Engineer: The target is a flavodoxin-like domain-containing protein from an Acidobacteriota bacterium, possibly just one domain of it. The site spans helices and loops, and the binder is a 73-residue, three-helix minibinder.

Target: MAAHILQVAYYDTLQEIRAKMLEAAGYQVTSVLGNDNAMGLNGAVIATADLVVVGFSTPHSVRAAMVHWFKAHYPKIPVVALQFYGWEKFAEADVATLSEDPTIWLAEIASILKS

Starting binder: MSEEDLFEYAKDHPDEEFVDAFAILRDPGGSEEERFDAIERFLSRMIKYLERRGMDSLARILRRILRRIRRFR

The predicted pose of the binder on its target:
């Protein structure tokens, strides 16, 4: 059974490309655009996710709020926060990793999912 | 150009939302030039990755965005 990744994104073109990259790596992907849409997803759908990826193309506070919301409501689901700048802090994320290097962030996702 | 003018411009050029989102991602003390350099570096690295994986149609989308960013600067 393919692992299920939930992607929260903030720009539809990058959402589509990132979804294709994740699918090519062998994952089933559910994508949602923006925090309100993520929080409005059916909870049964969210509960099936093995990992959440939070995109970077919105202000830091919006991304941090999304990470916080997932950790508060679904604490067993690991959250990967994509960084645009290496200095961006996401204390509540399970992993924060630079978006510019897909080899690295795909490896981080694979590492989390193999455990 | 005022912040309101940029917002109205972005609504008329939806593929430029990517640039406007990065404009909000400020490095304190960083210049606008440094921000655009980071955006170009990100797009260039992503394009190279997609091309190496044979995902040429996706790479072309990002190349179009990169061309528009260069004209915007």
């Amino acid at each position: 059974m393919a692992a299920h990744i939930l992607q929260v994104a903030y720009y539809d073109t990058l959402q589509e490309i990132r979804a294709k990259m994740l699918e090519a790596a062998g994952y089933q992907v559910t994508s949602v655009l923006g925090n309100d849409n993520a929080m409005g997803l059916n909870g049964a759908v969210i509960a099936t996710a093995d990992l959440v990826v939070v995109g970077f193309s919105t202000p830091h506070s919006v991304r941090a709020a999304m990470v916080h919301w997932f950790k508060a409501h679904y604490p067993k689901i690991p959250v990967v926060a994509l960084q645009f700048y290496g200095w961006e802090k996401f204390a509540e994320a399970d992993v924060a990793t630079l978006s510019e290097d897909p080899t690295i962030w795909l490896a981080e996702i694979a590492s989390i999912l193999k455990s | 150009m005022s912040e309101e003018d940029l917002f109205e411009y972005a609504k008329d050029h939806p593929d430029e939302e990517f640039v406007d989102a990065f404009a909000i991602l400020r490095d304190p003390g960083g210049s606008e030039e440094e921000r655009f350099d980071a955006i170009e570096r990100f797009l260039s690295r992503m394009i190279k990755y997609l091309e190496r994986r044979g995902m040429d149609s996706l790479a072309r989308i990002l190349r179009r965005i990169l061309r528009r960013i260069r004209r915007f600067r």

How do they meet?

Analyst: Binder helix 2 lies across target F84, F56, E100 and M21, helix 1 reaches target Y11 and F84, and helix 3 covers target I17 and K20. All structures and outcomes here are computed predictions, not measurements. Each design modifies the reference, meaning the best so far.

Engineer: Were the binder to carry D15S+A38K+Y49F, how would it fare?

Analyst: Likely on par with the reference, which stays. Binder F49 keeps tyrosine's contacts with target M21 and P102 and adds L106. Binder K38, like alanine, rests against target F84 and Y85, while position 15 makes no lasting contact.

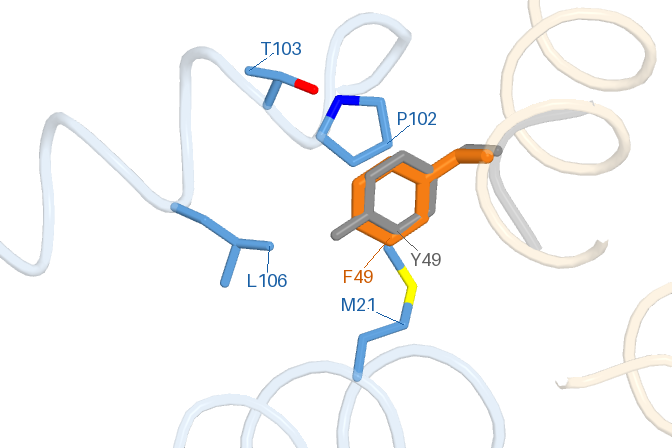
Y49F beside target M21, P102 and L106, with the old side chain gray, the new one orange and target residues blue. These views use one predicted model apiece and draw its polar contacts as dashes; the text follows the consensus of the predictions, so the two can differ.

Engineer: Is L25W+A38M+R41A predicted to be an improvement?

Analyst: No, a large step backward. Binder W25 extends from target F84 to F56 and S57, and binder M38 keeps alanine's partners, but R41A removes a salt bridge to target E100. That loss may outweigh the added packing.

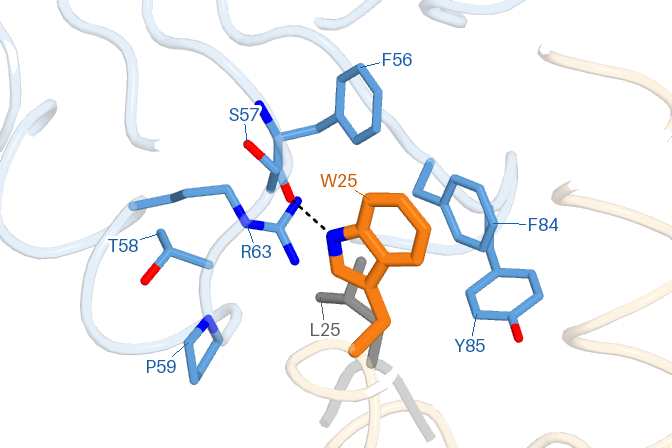
L25W near target F56, S57 and F84.

Engineer: Might F42R+M55E+I65A bind more poorly?

Analyst: Yes, far poorer binding is expected. The pose shifts, and binder R42 gains hydrogen bonds but loses phenylalanine's contact with target L14. A charge probably suits this partly hydrophobic spot badly. Binder E55 loosens from target K20, and binder A65 loses already faint contacts.

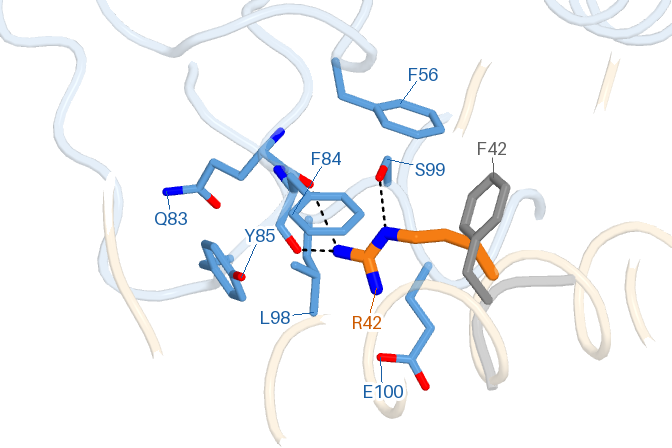
F42R among target F56, Q83, F84, S99 and E100.

Engineer: How does R41K+L58M+I65D compare with the reference?

Analyst: It is predicted to fare worse. Binder K41 still pairs with target E100, binder M58 still covers target I17 and K20, and position 65 remains peripheral. The pose moves, but these contacts offer no clear explanation.

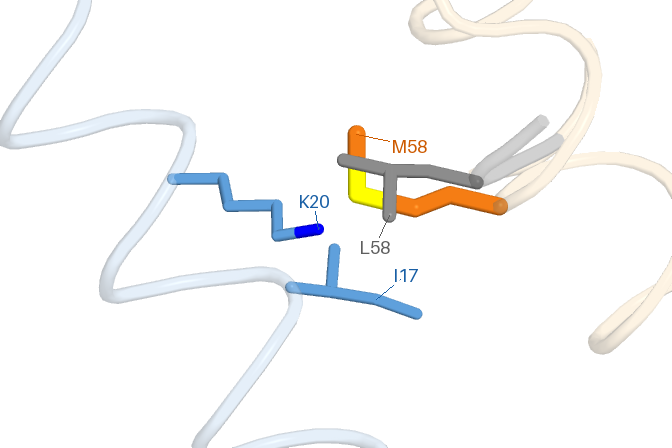
L58M beside target I17 and K20.

Engineer: Does binding get worse or better with D15A+D27H+A38Q?

Analyst: Most likely neither, by prediction. In a shifted pose, binder Q38 adds hydrogen bonds to target E100 and the F84 backbone. Binder H27 only grazes the target and A15 stays clear. Extra hydrogen bonds need not improve a design.

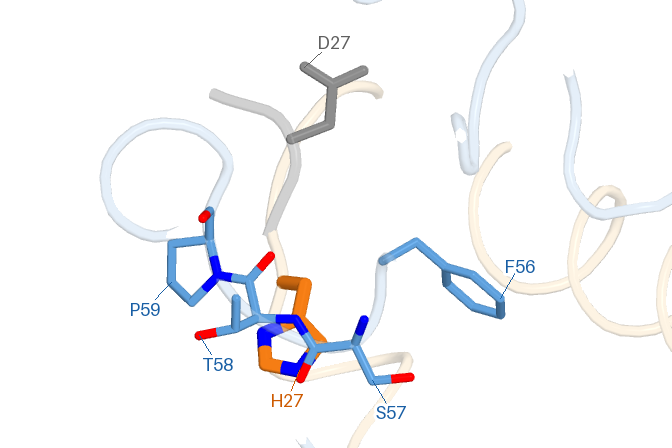
D27H near target F56, S57 and T58, with the old binder laid onto the new pose.

Engineer: How would a binder carrying R41K+Y49S+L58A fare?

Analyst: Likely worse than the reference. Binder K41 preserves the salt bridge, but Y49S gives up target M21 and L58A gives up target K20. The shorter side chains presumably cover that helix less well, despite new contacts nearby.

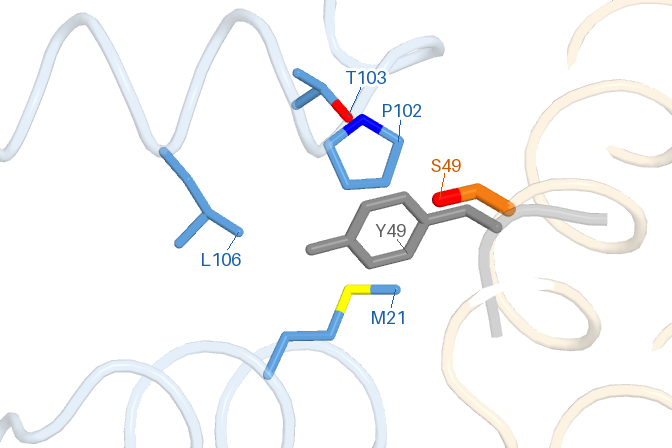
Y49S beside target M21 and P102.

Engineer: Is L25F+R45K+L50A predicted to improve on the reference?

Analyst: No, it is a major setback. The original residues touch target F84, E100, I17 and M21, but this variant cannot be placed reliably, so contacts cannot tell us which change hurts.

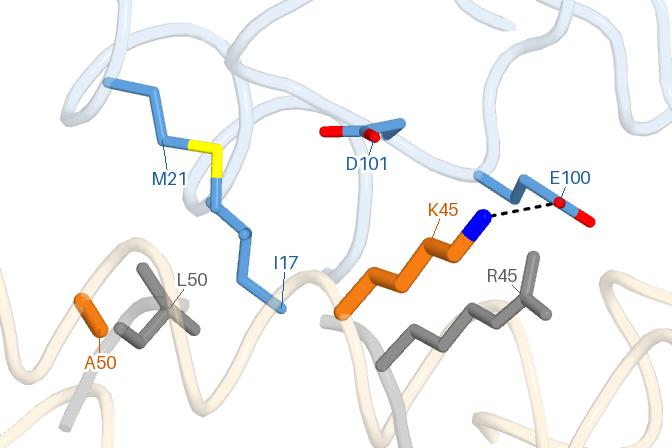
R45K+L50A with target I17, M21 and E100.

Engineer: Might P14S+D15V+L58W weaken binding?

Analyst: Yes, poorer binding is expected. Binder W58 keeps target I17 but trades K20 for E16, so the bulky ring may fit less well than leucine. Binder positions 14 and 15 make no stable contact, though they could affect the fold.

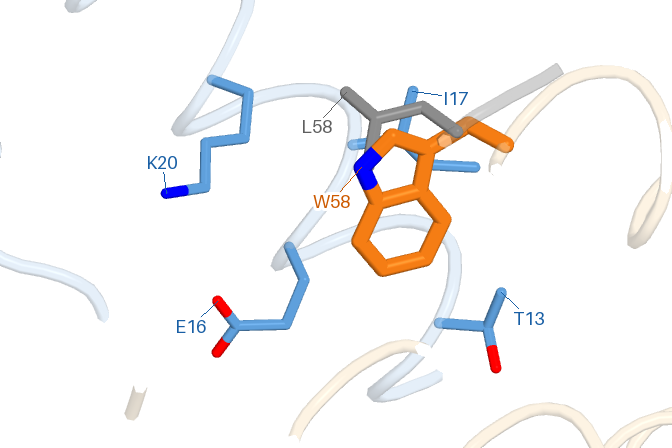
L58W near target E16, I17 and K20.

Engineer: How does R26K+F42Y+L62T fare?

Analyst: Worse, in the prediction. Binder Y42 retains phenylalanine's partners, and position 26 stays unengaged. Binder T62 only skims target I17, which binder L58 also releases. Thinner hydrophobic cover there may be the cost, although binder M46 moves in.

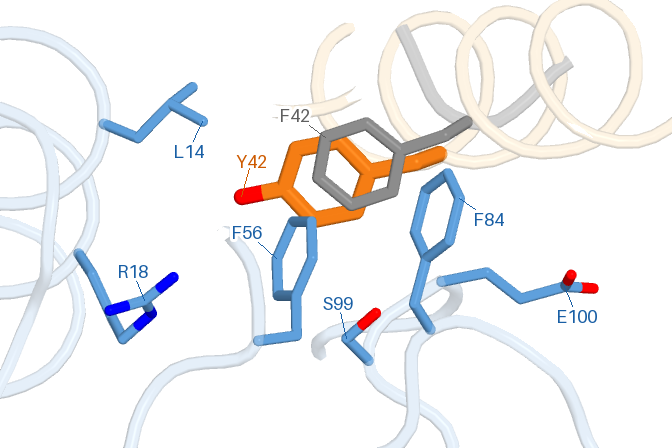
F42Y among target L14, F56, S99 and E100.

Engineer: Is binding better or worse with D15N+L25M+F42S?

Analyst: Worse, the prediction suggests. Binder S42 keeps only target E100, losing L14, F56 and S99, while binder M25 leaves target F84 and the pose shifts. Lost hydrophobic packing is a plausible cause, as binder position 15 remains out of contact.

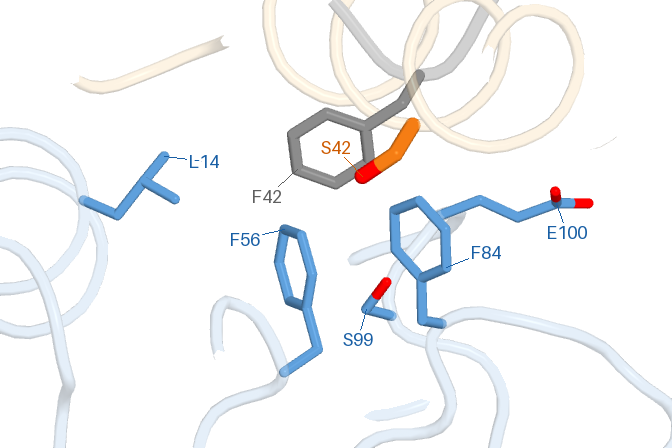
F42S near target L14, F56 and E100.

Engineer: Were the binder to carry F22L+R35F+Y49M, how would it do?

Analyst: Likely worse than the reference. Binder F35 gains target F84 and position 22 stays unengaged, but binder M49 loses target P102 and binder L50 loses target M21. That patch may prefer a ring at binder position 49.

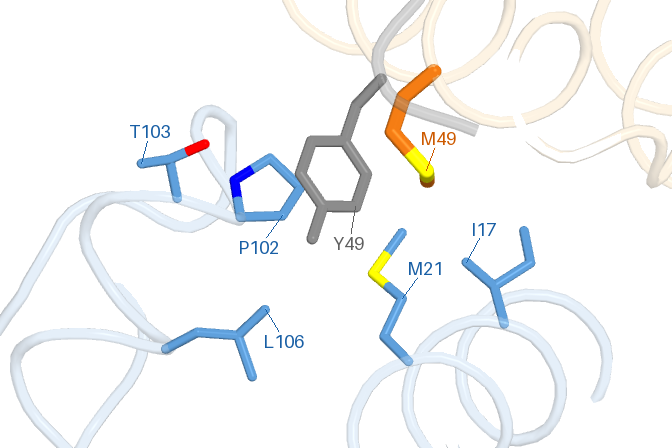
Y49M beside target I17, M21 and P102.

Engineer: Is F22W+D27W+Y49M a predicted improvement?

Analyst: No, a large step backward. No dependable bound arrangement emerges, so the cause is unclear. Both tryptophans replace residues lacking stable target contacts, while Y49M removes the ring that meets target M21 and P102.

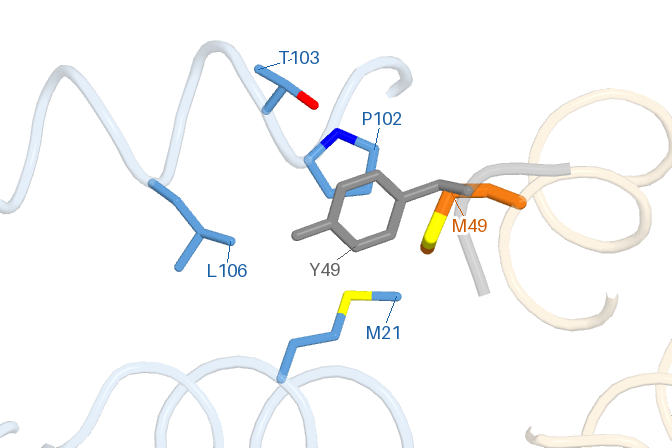
Y49M with target M21, P102 and L106.

Engineer: Might R35I+A38K+Y49F be expected to bind more poorly?

Analyst: No, it is predicted to bind better and becomes the reference. Where arginine brushes target Y85, binder I35 settles against target F84. Binder K38 adds a hydrogen bond to that residue's backbone and a salt bridge to target E100, and binder F49 adds target L106. A38K+Y49F gives no gain alongside D15S, so R35I may help the lysine engage.

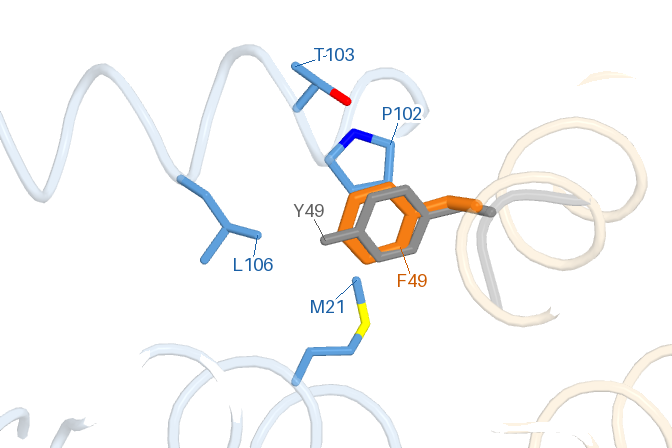
Y49F among target M21, P102 and L106.

Engineer: How does P14I+L25G+G30K fare against this reference?

Analyst: It is predicted to fare worse. L25G strips away packing against target F56, S57 and F84, plus a backbone hydrogen bond to Y85, and glycine may also loosen the helix. Binder K30 gains target Y85 and W87, apparently without compensating, while binder I14 stays clear.

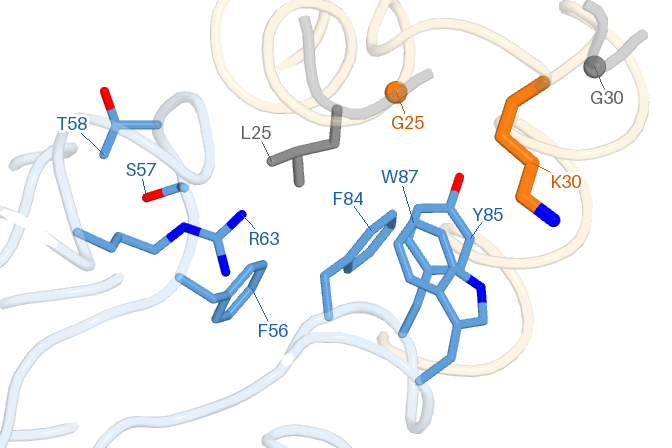
L25G+G30K near target F56, F84, Y85 and W87.

Engineer: Does binding get worse or better with A21S+L58F+I65F?

Analyst: Worse is the expectation. Binder S21 largely withdraws from target Y11. Binder F58 keeps leucine's partners and F65 leans on target T13, but binder I35 and K38 lose interactions around target F84 and Y85, which may matter more.

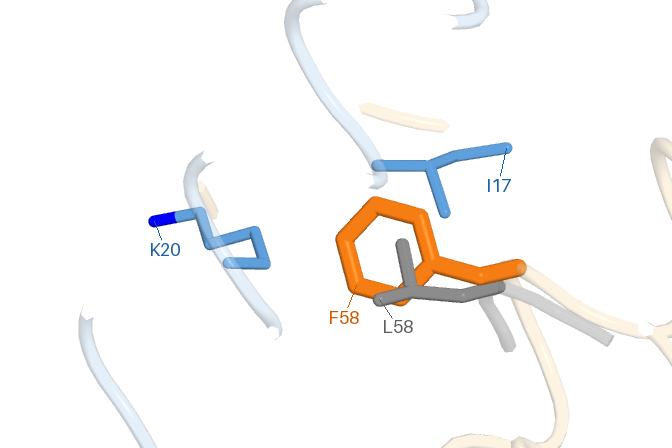
L58F beside target I17 and K20.

Engineer: How would the binder fare with F18L+A21T+L50W?

Analyst: Likely worse than the reference. Binder L18 keeps its neighbours, A21T trades target Y11 for S57, and L50W spreads from target M21 to K20 and A24. Binder I24, L25 and I35 all lose interactions, perhaps because the added bulk disturbs the fit.

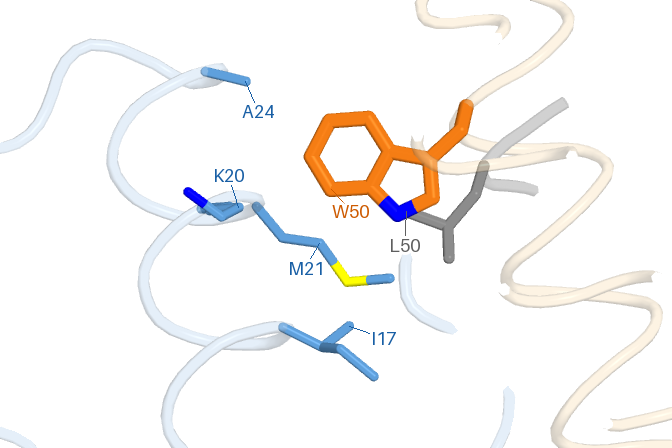
L50W near target K20, M21 and A24.

Engineer: Is P14I+A21I+P28Y predicted to be an improvement?

Analyst: Yes, an improvement, and it becomes the reference. Binder I21 exchanges target Y11 for F56, S57 and F84. Where proline has no lasting contact, binder Y28 lies against target Y85, W87 and E88, hydrogen bonding to E88. Both plausibly suit these aromatic loops, though neither is tested alone. Binder I14 stays off the target.

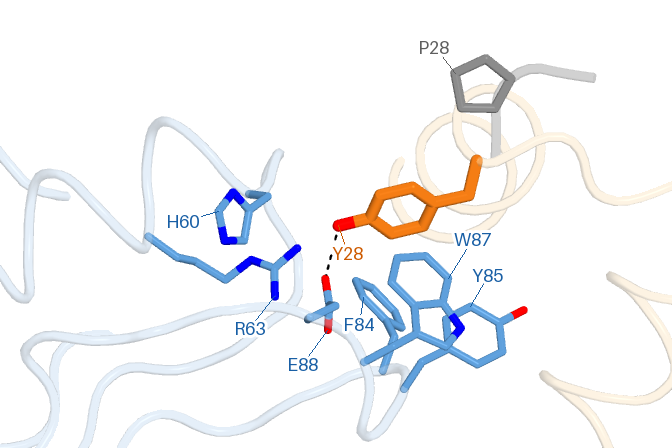
P28Y among target Y85, W87 and E88.

Engineer: Might F7V+E17D+M55L bind more poorly?

Analyst: Yes, much poorer binding is expected. Binder D17 keeps only target Y11, losing hydrogen bonds to S57 and the L14 backbone, probably because aspartate is too short. M55L also swaps target K20 for A24, and F7V, without a target contact, could affect the fold.

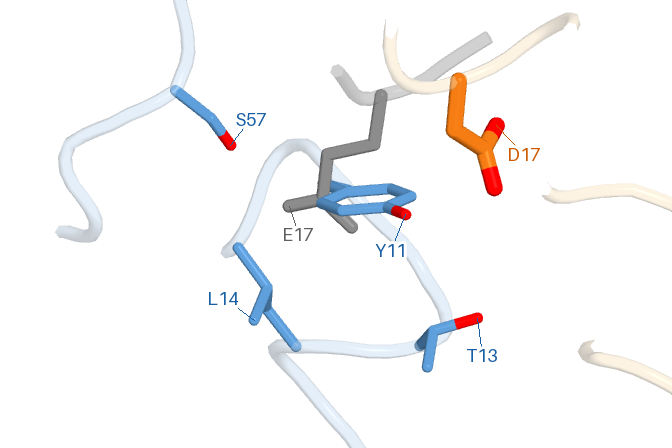
E17D near target Y11, L14 and S57.

Engineer: How does E16N+L25F+R53L compare with the reference?

Analyst: It fares worse in the prediction. Binder N16 loses target Y11, while binder F25 keeps leucine's partners and position 53 stays unengaged. Binder I24 loses target F84, and binder Y28 its hydrogen bond to target E88, so the larger ring may displace its neighbours.

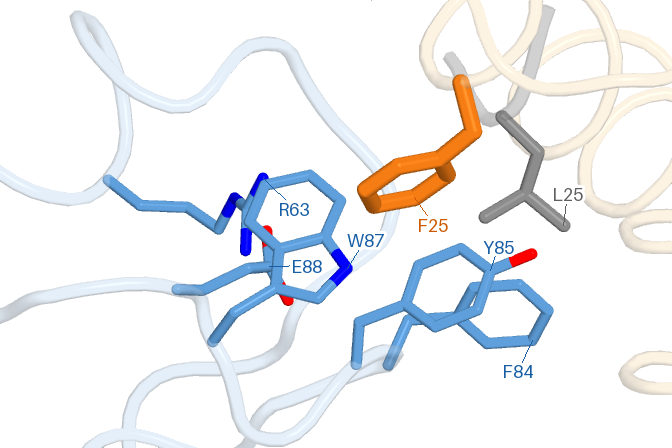
L25F beside target F84, Y85 and E88.

Engineer: Which design is best overall?

Analyst: The one carrying R35I+A38K+Y49F and P14I+A21I+P28Y. It is predicted to be far better than the start, with a confidently modelled interface.

Final binder: MSEEDLFEYAKDHIDEEFVDIFAILRDYGGSEEEIFDKIERFLSRMIKFLERRGMDSLARILRRILRRIRRFR

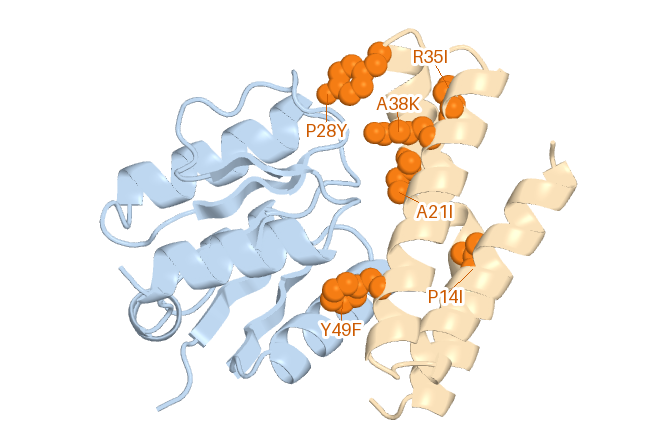
The final complex, with the target pale blue, the binder pale orange and side chains that differ from the start as orange spheres.

Engineer: What does this target want from a binder?

Analyst: The predictions favor broad hydrophobic coverage with well-placed polar bonds, though grouped changes make each position's role an inference. The target's aromatic loops, around F56, F84, Y85 and W87, suit aliphatic binder I21 and L25 and a tyrosine at 28. Binder I35 belongs to a favored combination, although its contact does not persist. Target E100 pairs with positive binder K38 and R41, and binder E17 has the reach to bond with target S57 and the L14 backbone.

They also favor phenylalanine at binder position 42, against target L14 and F56, and at 49, against target M21, P102 and L106. Leucines at binder positions 50, 58 and 62 line the target helix bearing I17 and K20.

Designs fare worse when they shorten binder E17, remove the charge at 41, put small or charged residues at 42, drop the ring at 49, or replace those leucines or L25, even with larger side chains that touch more of the target.